Fitting an antibody to the acidic face of an acyl carrier protein

An acidic surface with exposed hydrophobic side chains poses a double problem: a binder must cover the greasy patches while giving nearby carboxylates water or polar partners. The acyl carrier protein of Falseniella ignava presented such a site to an antibody Fv. All structures here were modeled, so every binding effect is a prediction rather than a measurement.

Target sequence: MNENSETYTVVRDMIVERFGVEEEKVAPSMTFDDLGADSLDVVELVMDIEDRFDIQFDDDRIGELNNIADAIDYIEELKGA

Starting Fv: VH: EVHLVESGGALVKPGGSLKLSCAASGFFPKILAMSWVRQTPDKRLEWVATISFDGSETYYPDSVKGQFTISRDNAKNTLYLQMSSLKSEDTAMYYCSIEASKVLLYWGQGTSVTVSS VL: DVLMTQTPLSLPVSLGDQASISCKSSQSLVDDKGINRLEWYLQKPGQSPKLLVYKASNRFSGVPDRFSGSGSGTDFTLKISRVEAEDLGTYYCFQSYTEPLAFGGGTKLEIK

Computed backbone of the complex, before any changes:
């Protein structure tokens, strides 16, 4: 996962907006539990990402994502497809 | 897009049994809970069952506990409701729903159950 | 059990009016994280219910901004700033705080 990527920057900004965390405290290793996200928060974030990047997540793959870095890697995979 | 399609609703006599199904597609079935909600003829809505994403936990209100059994088959993306000892007050439209953090995100079209002699 | 009381039972309006629907719970719906566990659903004629607002004030994806939820604790309100024909139907509040999960009795929004 590339912390300087445009994808990471966009997703970080989404996380800041949705969860009210400080931008400097968002890190690739953060889990959704670290953000205090419940399953509804995750669903809404996934929908925002799908819309922003014009991609569609596979529901089997979403269950395998543990942290922000995993999410960014999957987004990049889908963008390259 | 999320699609939920219920089936199995029928006219049954009091004391009878019925198994409802809900086919799910286009959503995150393996990471979200699923629920059944019924709407009685007077238009009141009543939550009647929830099952966790992996099927390990089930929840019921006292009104149907011991009478209804919720189950899911994640390989088939299908939710079930086994109803037994049916009574006239169980007459309702039964909806399945995808639940996240106890919020009912998406609902199917419903399947009608009528319990009458 | 948490009792959910909605008022009014029926709300006749003209198109373009503002509408306001009240929901009261018999106990606080604030969870251990300070979140109000209250939802609003709309059931249009002949359709299944659809989520409008979750956690008292958050509009679900695709819901127009003329819908707004407010309130806390035991007193909650759904407002529609300019009623349109597609807004007609029955509105239900729902508590997602504690089992058994429970709906209010509904408020039918209809034309005068």
């Amino acid at each position: 996962m590339n912390e300087n990527s445009e994808t990471y920057t966009v997703v970080r900004d989404m996380i800041v907006e949705r969860f009210g965390v400080e931008e400097e405290k968002v890190a690739p290793s953060m889990t959704f539990d670290d953000l205090g996200a419940d399953s509804l928060d995750v669903v809404e974030l996934v929908m925002d990402i799908e819309d922003r990047f014009d991609i569609q997540f596979d529901d089997d793959r979403i269950g395998e994502l543990n942290n922000i870095a995993d999410a960014i890697d999957y987004i990049e995979e889908l963008k390259g497809a | 897009e999320v699609h939920l399609v219920e089936s199995g609703g029928a006219l049954v006599k009091p004391g009878g049994s019925l198994k409802l199904s809900c086919a799910a597609s286009g959503f995150f079935p393996k990471i979200l809970a699923m629920s059944w909600v019924r709407q009685t003829p007077d238009k009141r809505l009543e939550w009647v069952a929830t099952i966790s994403f992996d099927g390990s936990e089930t929840y019921y209100p006292d009104s149907v506990k011991g009478q209804f059994t919720i189950s899911r088959d994640n390989a088939k993306n299908t939710l079930y409701l086994q109803m037994s000892s049916l009574k006239s007050e169980d007459t309702a439209m039964y909806y399945c729903s995808i639940e996240a953090s106890k919020v009912l995100l998406y609902w199917g079209q419903g399947t009608s159950v009528t319990v009458s002699s | 059990d948490v009792l959910m009381t909605q008022t009014p039972l029926s709300l006749p309006v003209s198109l373009g009016d503002q509408a306001s629907i009240s929901c009261k719970s018999s106990q606080s719906l604030v969870d251990d994280k300070g979140i109000n566990r209250l939802e609003w659903y709309l059931q249009k004629p002949g359709q299944s219910p659809k989520l409008l607002v979750y956690k008292a004030s958050n509009r679900f994806s695709g819901v127009p901004d003329r819908f707004s939820g407010s309130g806390s604790g035991t007193d909650f309100t759904l407002k529609i700033s300019r009623v349109e024909a597609e807004d007609l139907g029955t509105y239900y509040c729902f508590q997602s705080y504690t089992e058994p999960l429970a709906f209010g009795g509904g408020t039918k929004l209809e034309i005068k």

Numbering is sequential along each chain. Antibody residues are marked heavy or light, and unmarked residues belong to the target. Each variant was compared with the incumbent, the best design so far.

Following heavy Phe28Tyr + Leu32Gly + Val103Ile, predicted binding was sharply reduced. Heavy Phe28 had rested against Val46, Asp59 and Ile62, heavy Leu32 against Val43, and heavy Val103 against Leu40. The variant could not be placed reliably, leaving the cause unknown.

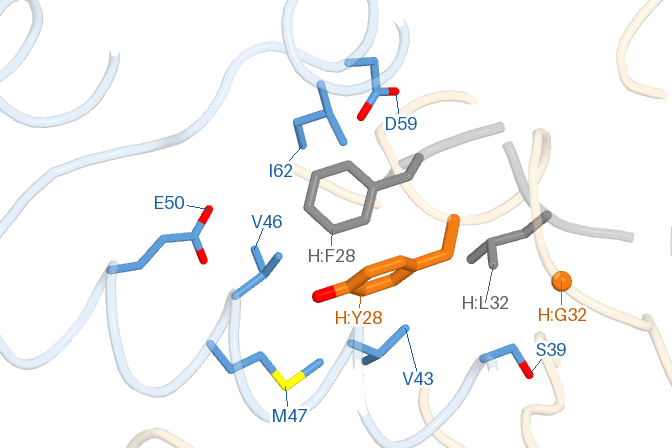
Heavy Phe28Tyr + Leu32Gly near Val43, Val46 and Ile62, with old side chains gray, new ones orange and target residues blue. These views use one predicted model apiece and draw its polar contacts as dashes; the text follows the consensus of the predictions, so the two can differ.

For heavy Pro29Thr + light Asp32Ser, the model expected binding to hold, and the incumbent stayed. Heavy Thr29 made a backbone hydrogen bond to Asp59, which proline had only grazed, while light position 32 remained unengaged. Packing gained on Val46 and Met47 may have offset packing lost on Val43.

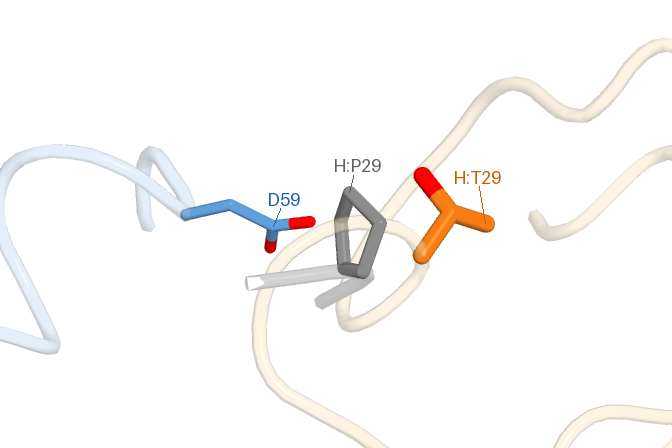
Heavy Pro29Thr beside Asp59.

Owing to heavy Pro29Glu + Lys30Leu, the modeled complex weakened. Heavy Glu29 brought a negative charge close to Asp59, and heavy Leu30 gave up the lysine's salt bridge to Asp60. Both changes plausibly worsened the match to this acidic stretch.

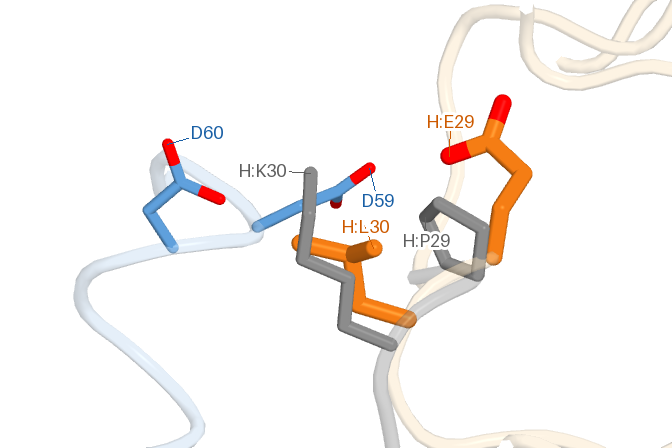
Heavy Pro29Glu + Lys30Leu beside Asp59 and Asp60.

Put simply, heavy Ile31Trp + heavy Leu105Val + light Phe60Ser tightened predicted binding, and this variant became the incumbent. Light Ser60 hydrogen-bonded to Glu44, probably suiting the carboxylate better than a phenyl ring had. Heavy Trp31, like the isoleucine, made only glancing contact, and heavy Val105 retreated from Leu40 and Val43. Elsewhere, heavy Phe27 gained packing on Val46 and heavy Tyr106 on Met47. No single mutation could be credited.

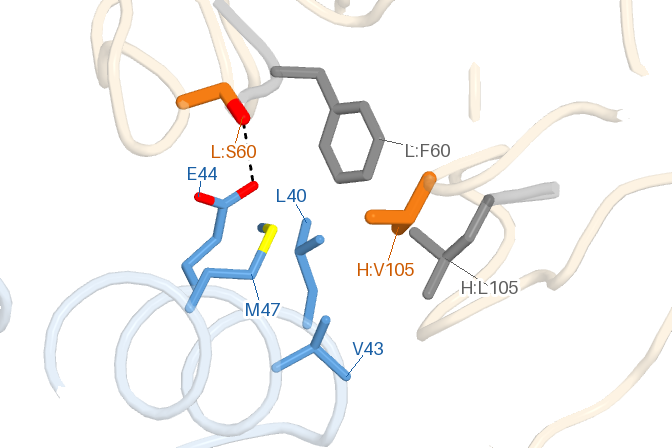
Heavy Leu105Val + light Phe60Ser among Leu40, Val43, Glu44 and Met47.

The heavy Phe27Trp + heavy Ser101Asn + light Ser61Asp variant, built from this incumbent, was predicted to be much the weaker binder. Heavy Trp27 extended the phenylalanine's contacts, and heavy Asn101 traded some hydrogen bonding at Ser39 and Leu40 for Asp38. Light Asp61 replaced a hydrogen bond to Asp48 with like charge near Asp48 and Asp51, making repulsion a likely contributor.

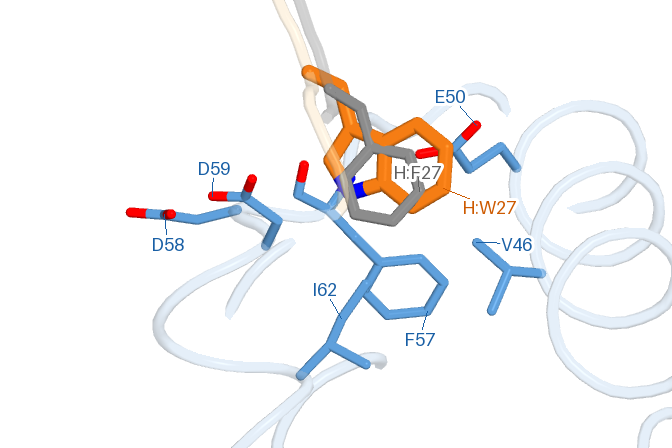
Heavy Phe27Trp near Val46, Phe57, Asp59 and Ile62.

Following heavy Phe28Tyr + Ser101Thr, computed binding was essentially unaltered, and neither mutation was kept. Either ring at heavy position 28 only brushed Asp59. Heavy Thr101 lost backbone hydrogen bonds but packed against Asp38 and still bonded to Ser39, suggesting that another small hydroxyl could serve.

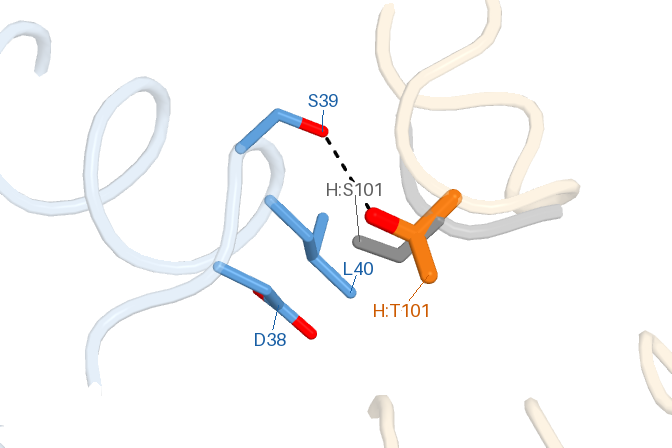
Heavy Ser101Thr beside Asp38, Ser39 and Leu40.

For heavy Pro29Gly + Phe53Lys, the model expected binding to rise, and both were carried forward. Heavy position 29 still only skimmed Asp59, and heavy position 53 had no lasting contact before or after. However, heavy Trp31 gained a hydrogen bond to Asp59 and packing on Gly63. Glycine may have let the loop settle, or lysine may have attracted the acidic target from a distance.

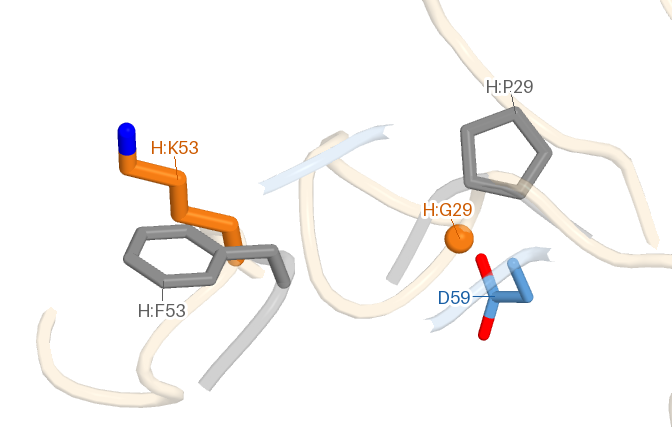
Heavy Pro29Gly + Phe53Lys, shown with Asp59.

Owing to heavy Trp31Asn + Ser101Lys, the complex was predicted to weaken greatly. Heavy Trp31 had engaged Asp59 and Gly63, while heavy Ser101 had hydrogen-bonded to Ser39 and the Leu40 backbone. No dependable structure emerged, but lysine may have been too long for the serine's niche despite its favorable charge.

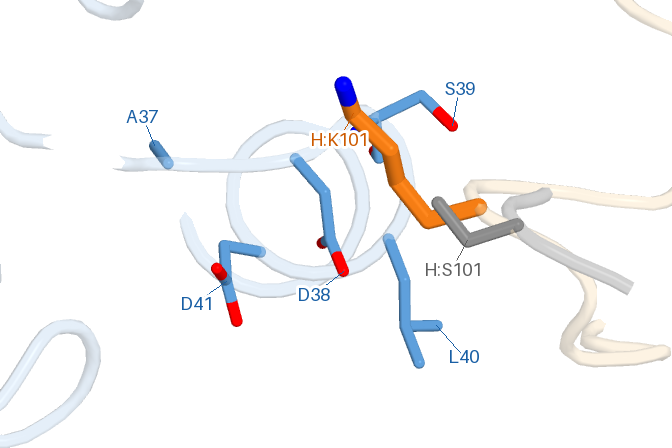
Heavy Ser101Lys overlaid on the incumbent's pose near Asp38, Ser39 and Leu40.

Put simply, heavy Tyr106Trp + light Tyr54Ile + light Lys55Ile made the modeled antibody stick far less tightly. Heavy Tyr106 had covered Met47, light Tyr54 had bonded to Arg18 and lain against Leu40 and Glu44, and light Lys55 had formed salt bridges with Asp38 and Asp41. The new arrangement was uncertain, but isoleucine side chains cannot supply those polar interactions.

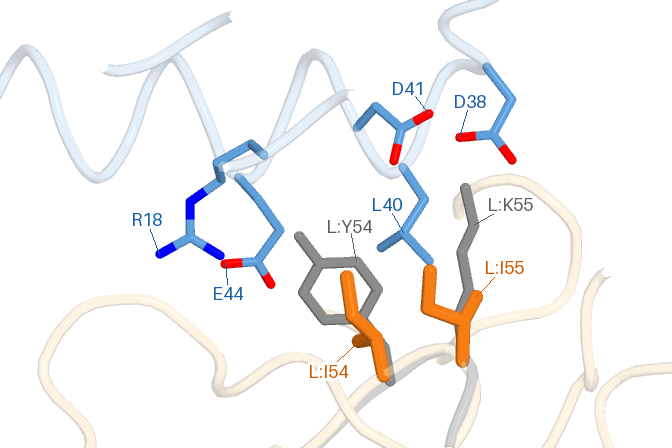
Light Tyr54Ile + Lys55Ile overlaid on the incumbent's pose near Arg18, Asp38, Asp41 and Glu44.

Built from the incumbent, the heavy Leu32Tyr + light Ser61Asn variant was computed to be a far weaker binder. Heavy Leu32 had grazed Ser39 and Val43, whereas light Ser61 had hydrogen-bonded to Glu44 and Asp48 and packed against Met47. Larger residues might have crowded these sites, though no trustworthy placement was available to show it.

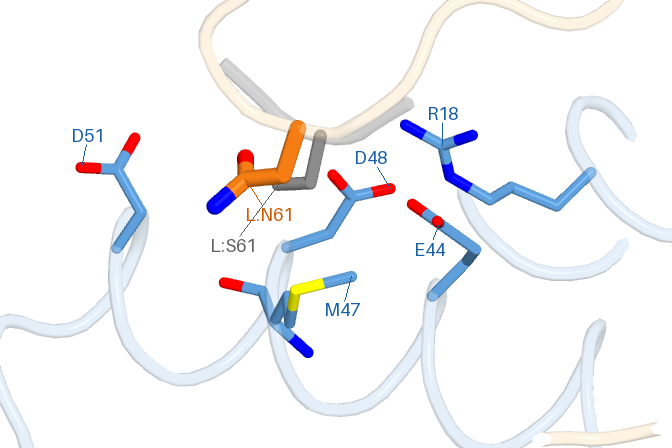
Light Ser61Asn overlaid on the incumbent's pose near Glu44, Met47 and Asp48.

Following heavy Leu32Phe + light Tyr54Ala, predicted binding was greatly reduced. Heavy Phe32 packed more closely on Ser39 and Val43, but light Ala54 lost the tyrosine's hold on Arg18 and Glu44 and scarcely reached Leu40. The salt bridge from light Arg37 to Asp38 also disappeared. These losses apparently outweighed the added packing.

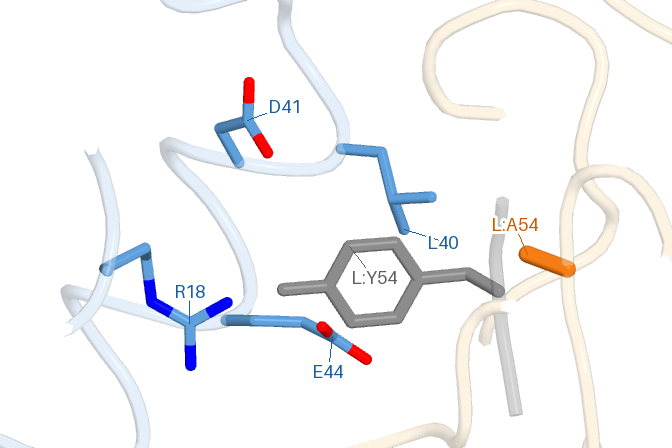
Light Tyr54Ala near Arg18, Leu40 and Glu44.

For heavy Phe27Tyr + light Tyr54Asp, the model expected binding to fall steeply. Heavy Phe27 had only brushed Asp59 in the incumbent, and the new contacts were unresolved. Replacing the light Tyr54 ring with a carboxylate would probably uncover Leu40 and repel Glu44.

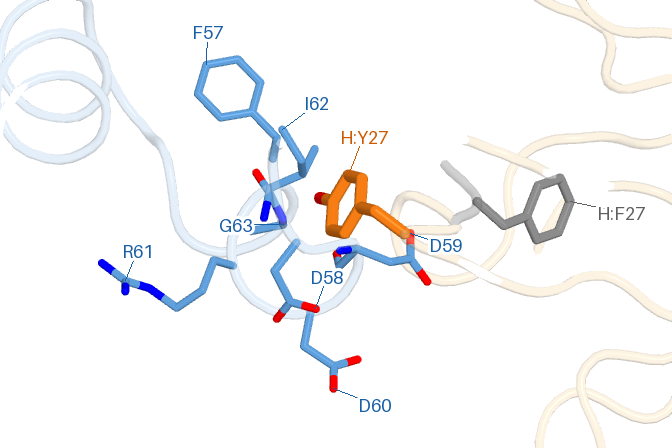
Heavy Phe27Tyr overlaid on the incumbent's pose near Phe57, Asp59 and Ile62.

Owing to light Ser60Val + Ser61Asn, the computed complex weakened severely. Light Val60, lacking a hydroxyl, lost the hydrogen bond to Glu44. Light Asn61 still bonded to Asp48 but let go of Glu44 and Met47, and light Arg59 lost its backbone bond to Arg18. The serines seemed to seat this loop against the target helix.

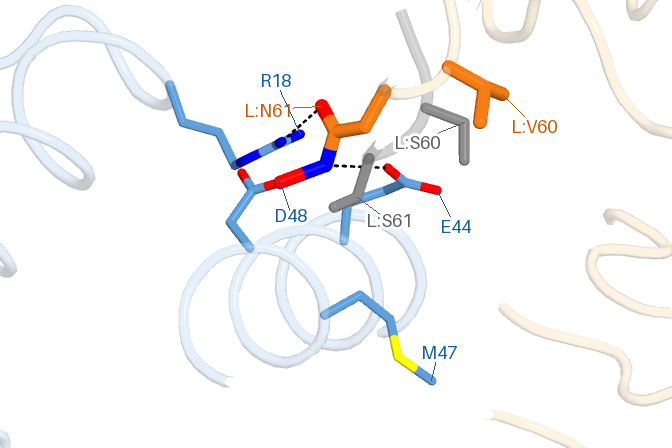
Light Ser60Val + Ser61Asn near Arg18, Glu44, Met47 and Asp48.

Put simply, heavy Ala100Thr + heavy Tyr106Leu + light Ser61Trp greatly loosened predicted binding. Heavy Ala100 had nestled against Ser39 and Leu40, while heavy Tyr106 and light Ser61 had shared Met47. Enlarging two small residues may have spoiled the fit, but the structure was too uncertain to tell.

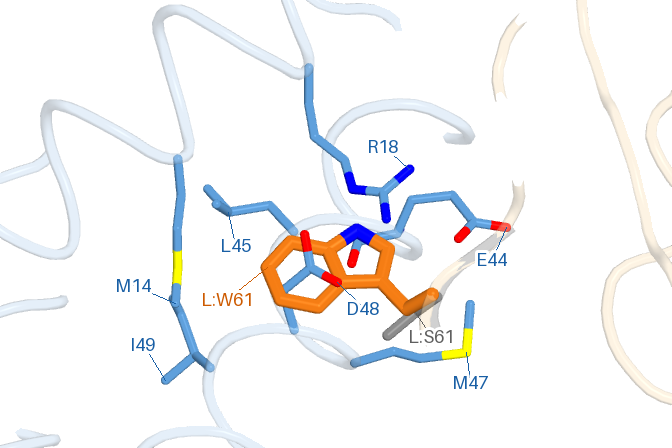
Light Ser61Trp overlaid on the incumbent's pose near Glu44, Met47 and Asp48.

The heavy Phe27Tyr + heavy Ala100Leu + light Arg37Lys variant was predicted to bind far more weakly than the incumbent. Heavy Tyr27 engaged Asp59, but heavy Trp31 lost its bonds there, and heavy Leu100 exchanged Ser39 packing for Val43. Light Lys37 lost the Asp38 salt bridge despite keeping its charge, suggesting that arginine's reach or shape mattered.

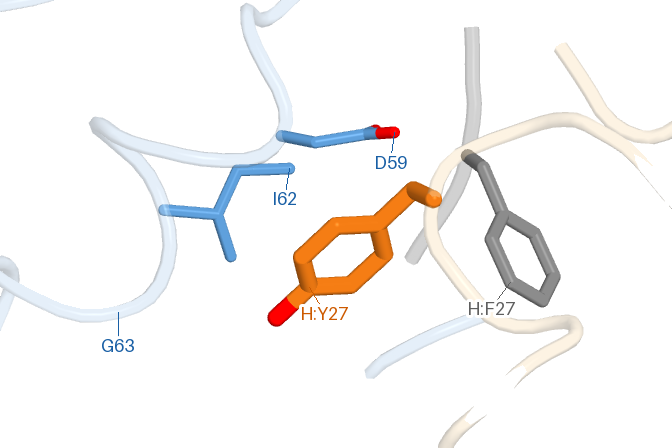
Heavy Phe27Tyr near Asp59, Ile62 and Gly63.

Following heavy Val103Ala + light Arg37Phe + light Tyr54Leu, modeled binding was sharply reduced. No reliable arrangement was found. The mutations shortened a side chain that had covered Leu40 and removed polar partners of Asp38 and Arg18, any of which could have contributed.

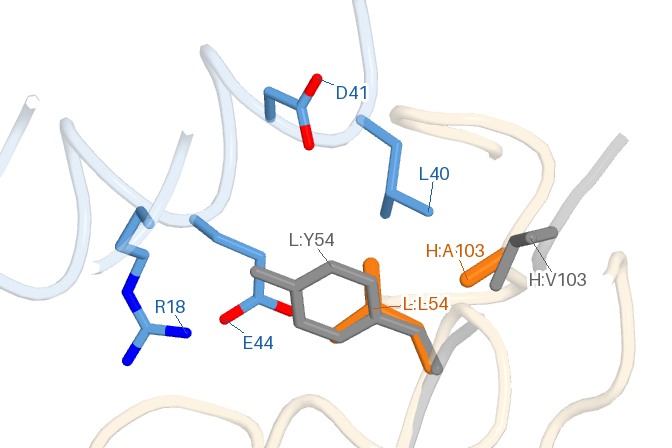
Heavy Val103Ala + light Tyr54Leu overlaid on the incumbent's pose near Arg18, Leu40 and Glu44.

For heavy Phe27Leu + Lys53Phe, the model expected binding to rise, and the variant became the incumbent. Heavy Leu27 packed against Phe57, Asp59 and Ile62, where phenylalanine had merely grazed Asp59, although heavy Phe28 lost Ile62. The restored heavy Phe53, like the lysine, made no lasting contact. A better fit of leucine was therefore plausible, but neither mutation was tested alone.

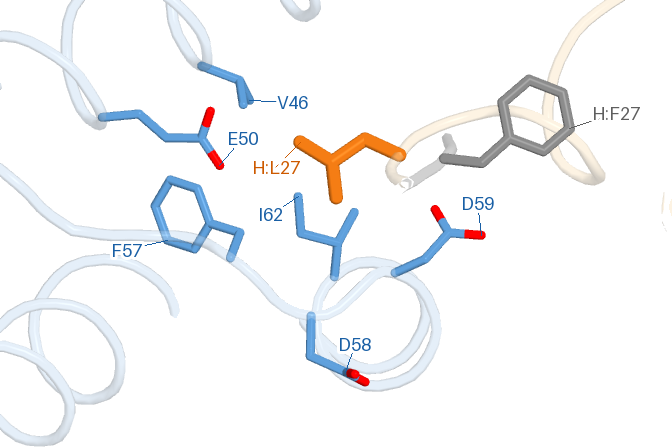
Heavy Phe27Leu near Phe57, Asp59 and Ile62.

This variant was the best overall, with a confidently modeled interface and far better predicted binding than the start. It retained heavy Phe27Leu + Pro29Gly + Ile31Trp + Leu105Val and light Phe60Ser.

Final Fv: VH: EVHLVESGGALVKPGGSLKLSCAASGLFGKWLAMSWVRQTPDKRLEWVATISFDGSETYYPDSVKGQFTISRDNAKNTLYLQMSSLKSEDTAMYYCSIEASKVLVYWGQGTSVTVSS VL: DVLMTQTPLSLPVSLGDQASISCKSSQSLVDDKGINRLEWYLQKPGQSPKLLVYKASNRSSGVPDRFSGSGSGTDFTLKISRVEAEDLGTYYCFQSYTEPLAFGGGTKLEIK

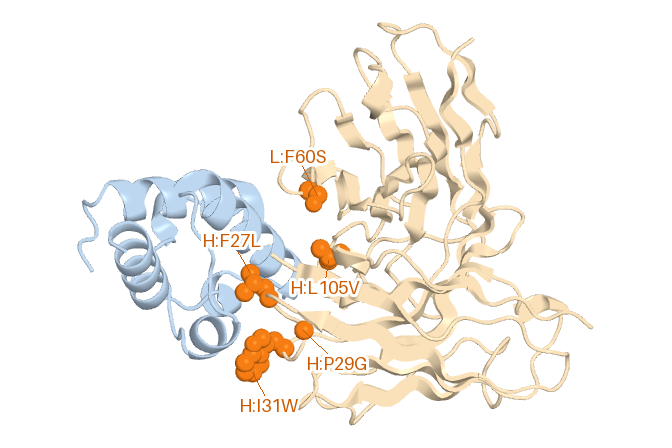
The final complex, with the target pale blue, the antibody pale orange and side chains differing from the start as orange spheres.

For the hydrophobic patches, the predictions favored heavy Leu27 against Phe57 and Ile62, aromatic heavy Phe28 and heavy Tyr106 across Val43, Val46 and Met47, and compact heavy Ala100 and heavy Val103 on Leu40. Light Tyr54 combined packing with a hydrogen bond to Arg18. Every variant replacing it fared far worse, although each carried other mutations.

For the polar residues, they favored positive side chains within reach of a partner: heavy Lys30 for Asp60, light Arg37 for Asp38, and light Lys55 for Asp38 and Asp41. Heavy Trp31 supplied hydrogen bonding to Asp59, while small hydroxyl residues suited heavy position 101 beside Ser39 and light positions 60 and 61 beside Glu44 and Asp48. With mutations tested only in groups, the predictions argued against placing acids beside target carboxylates, removing salt bridges, and putting bulky side chains where small ones already fitted closely.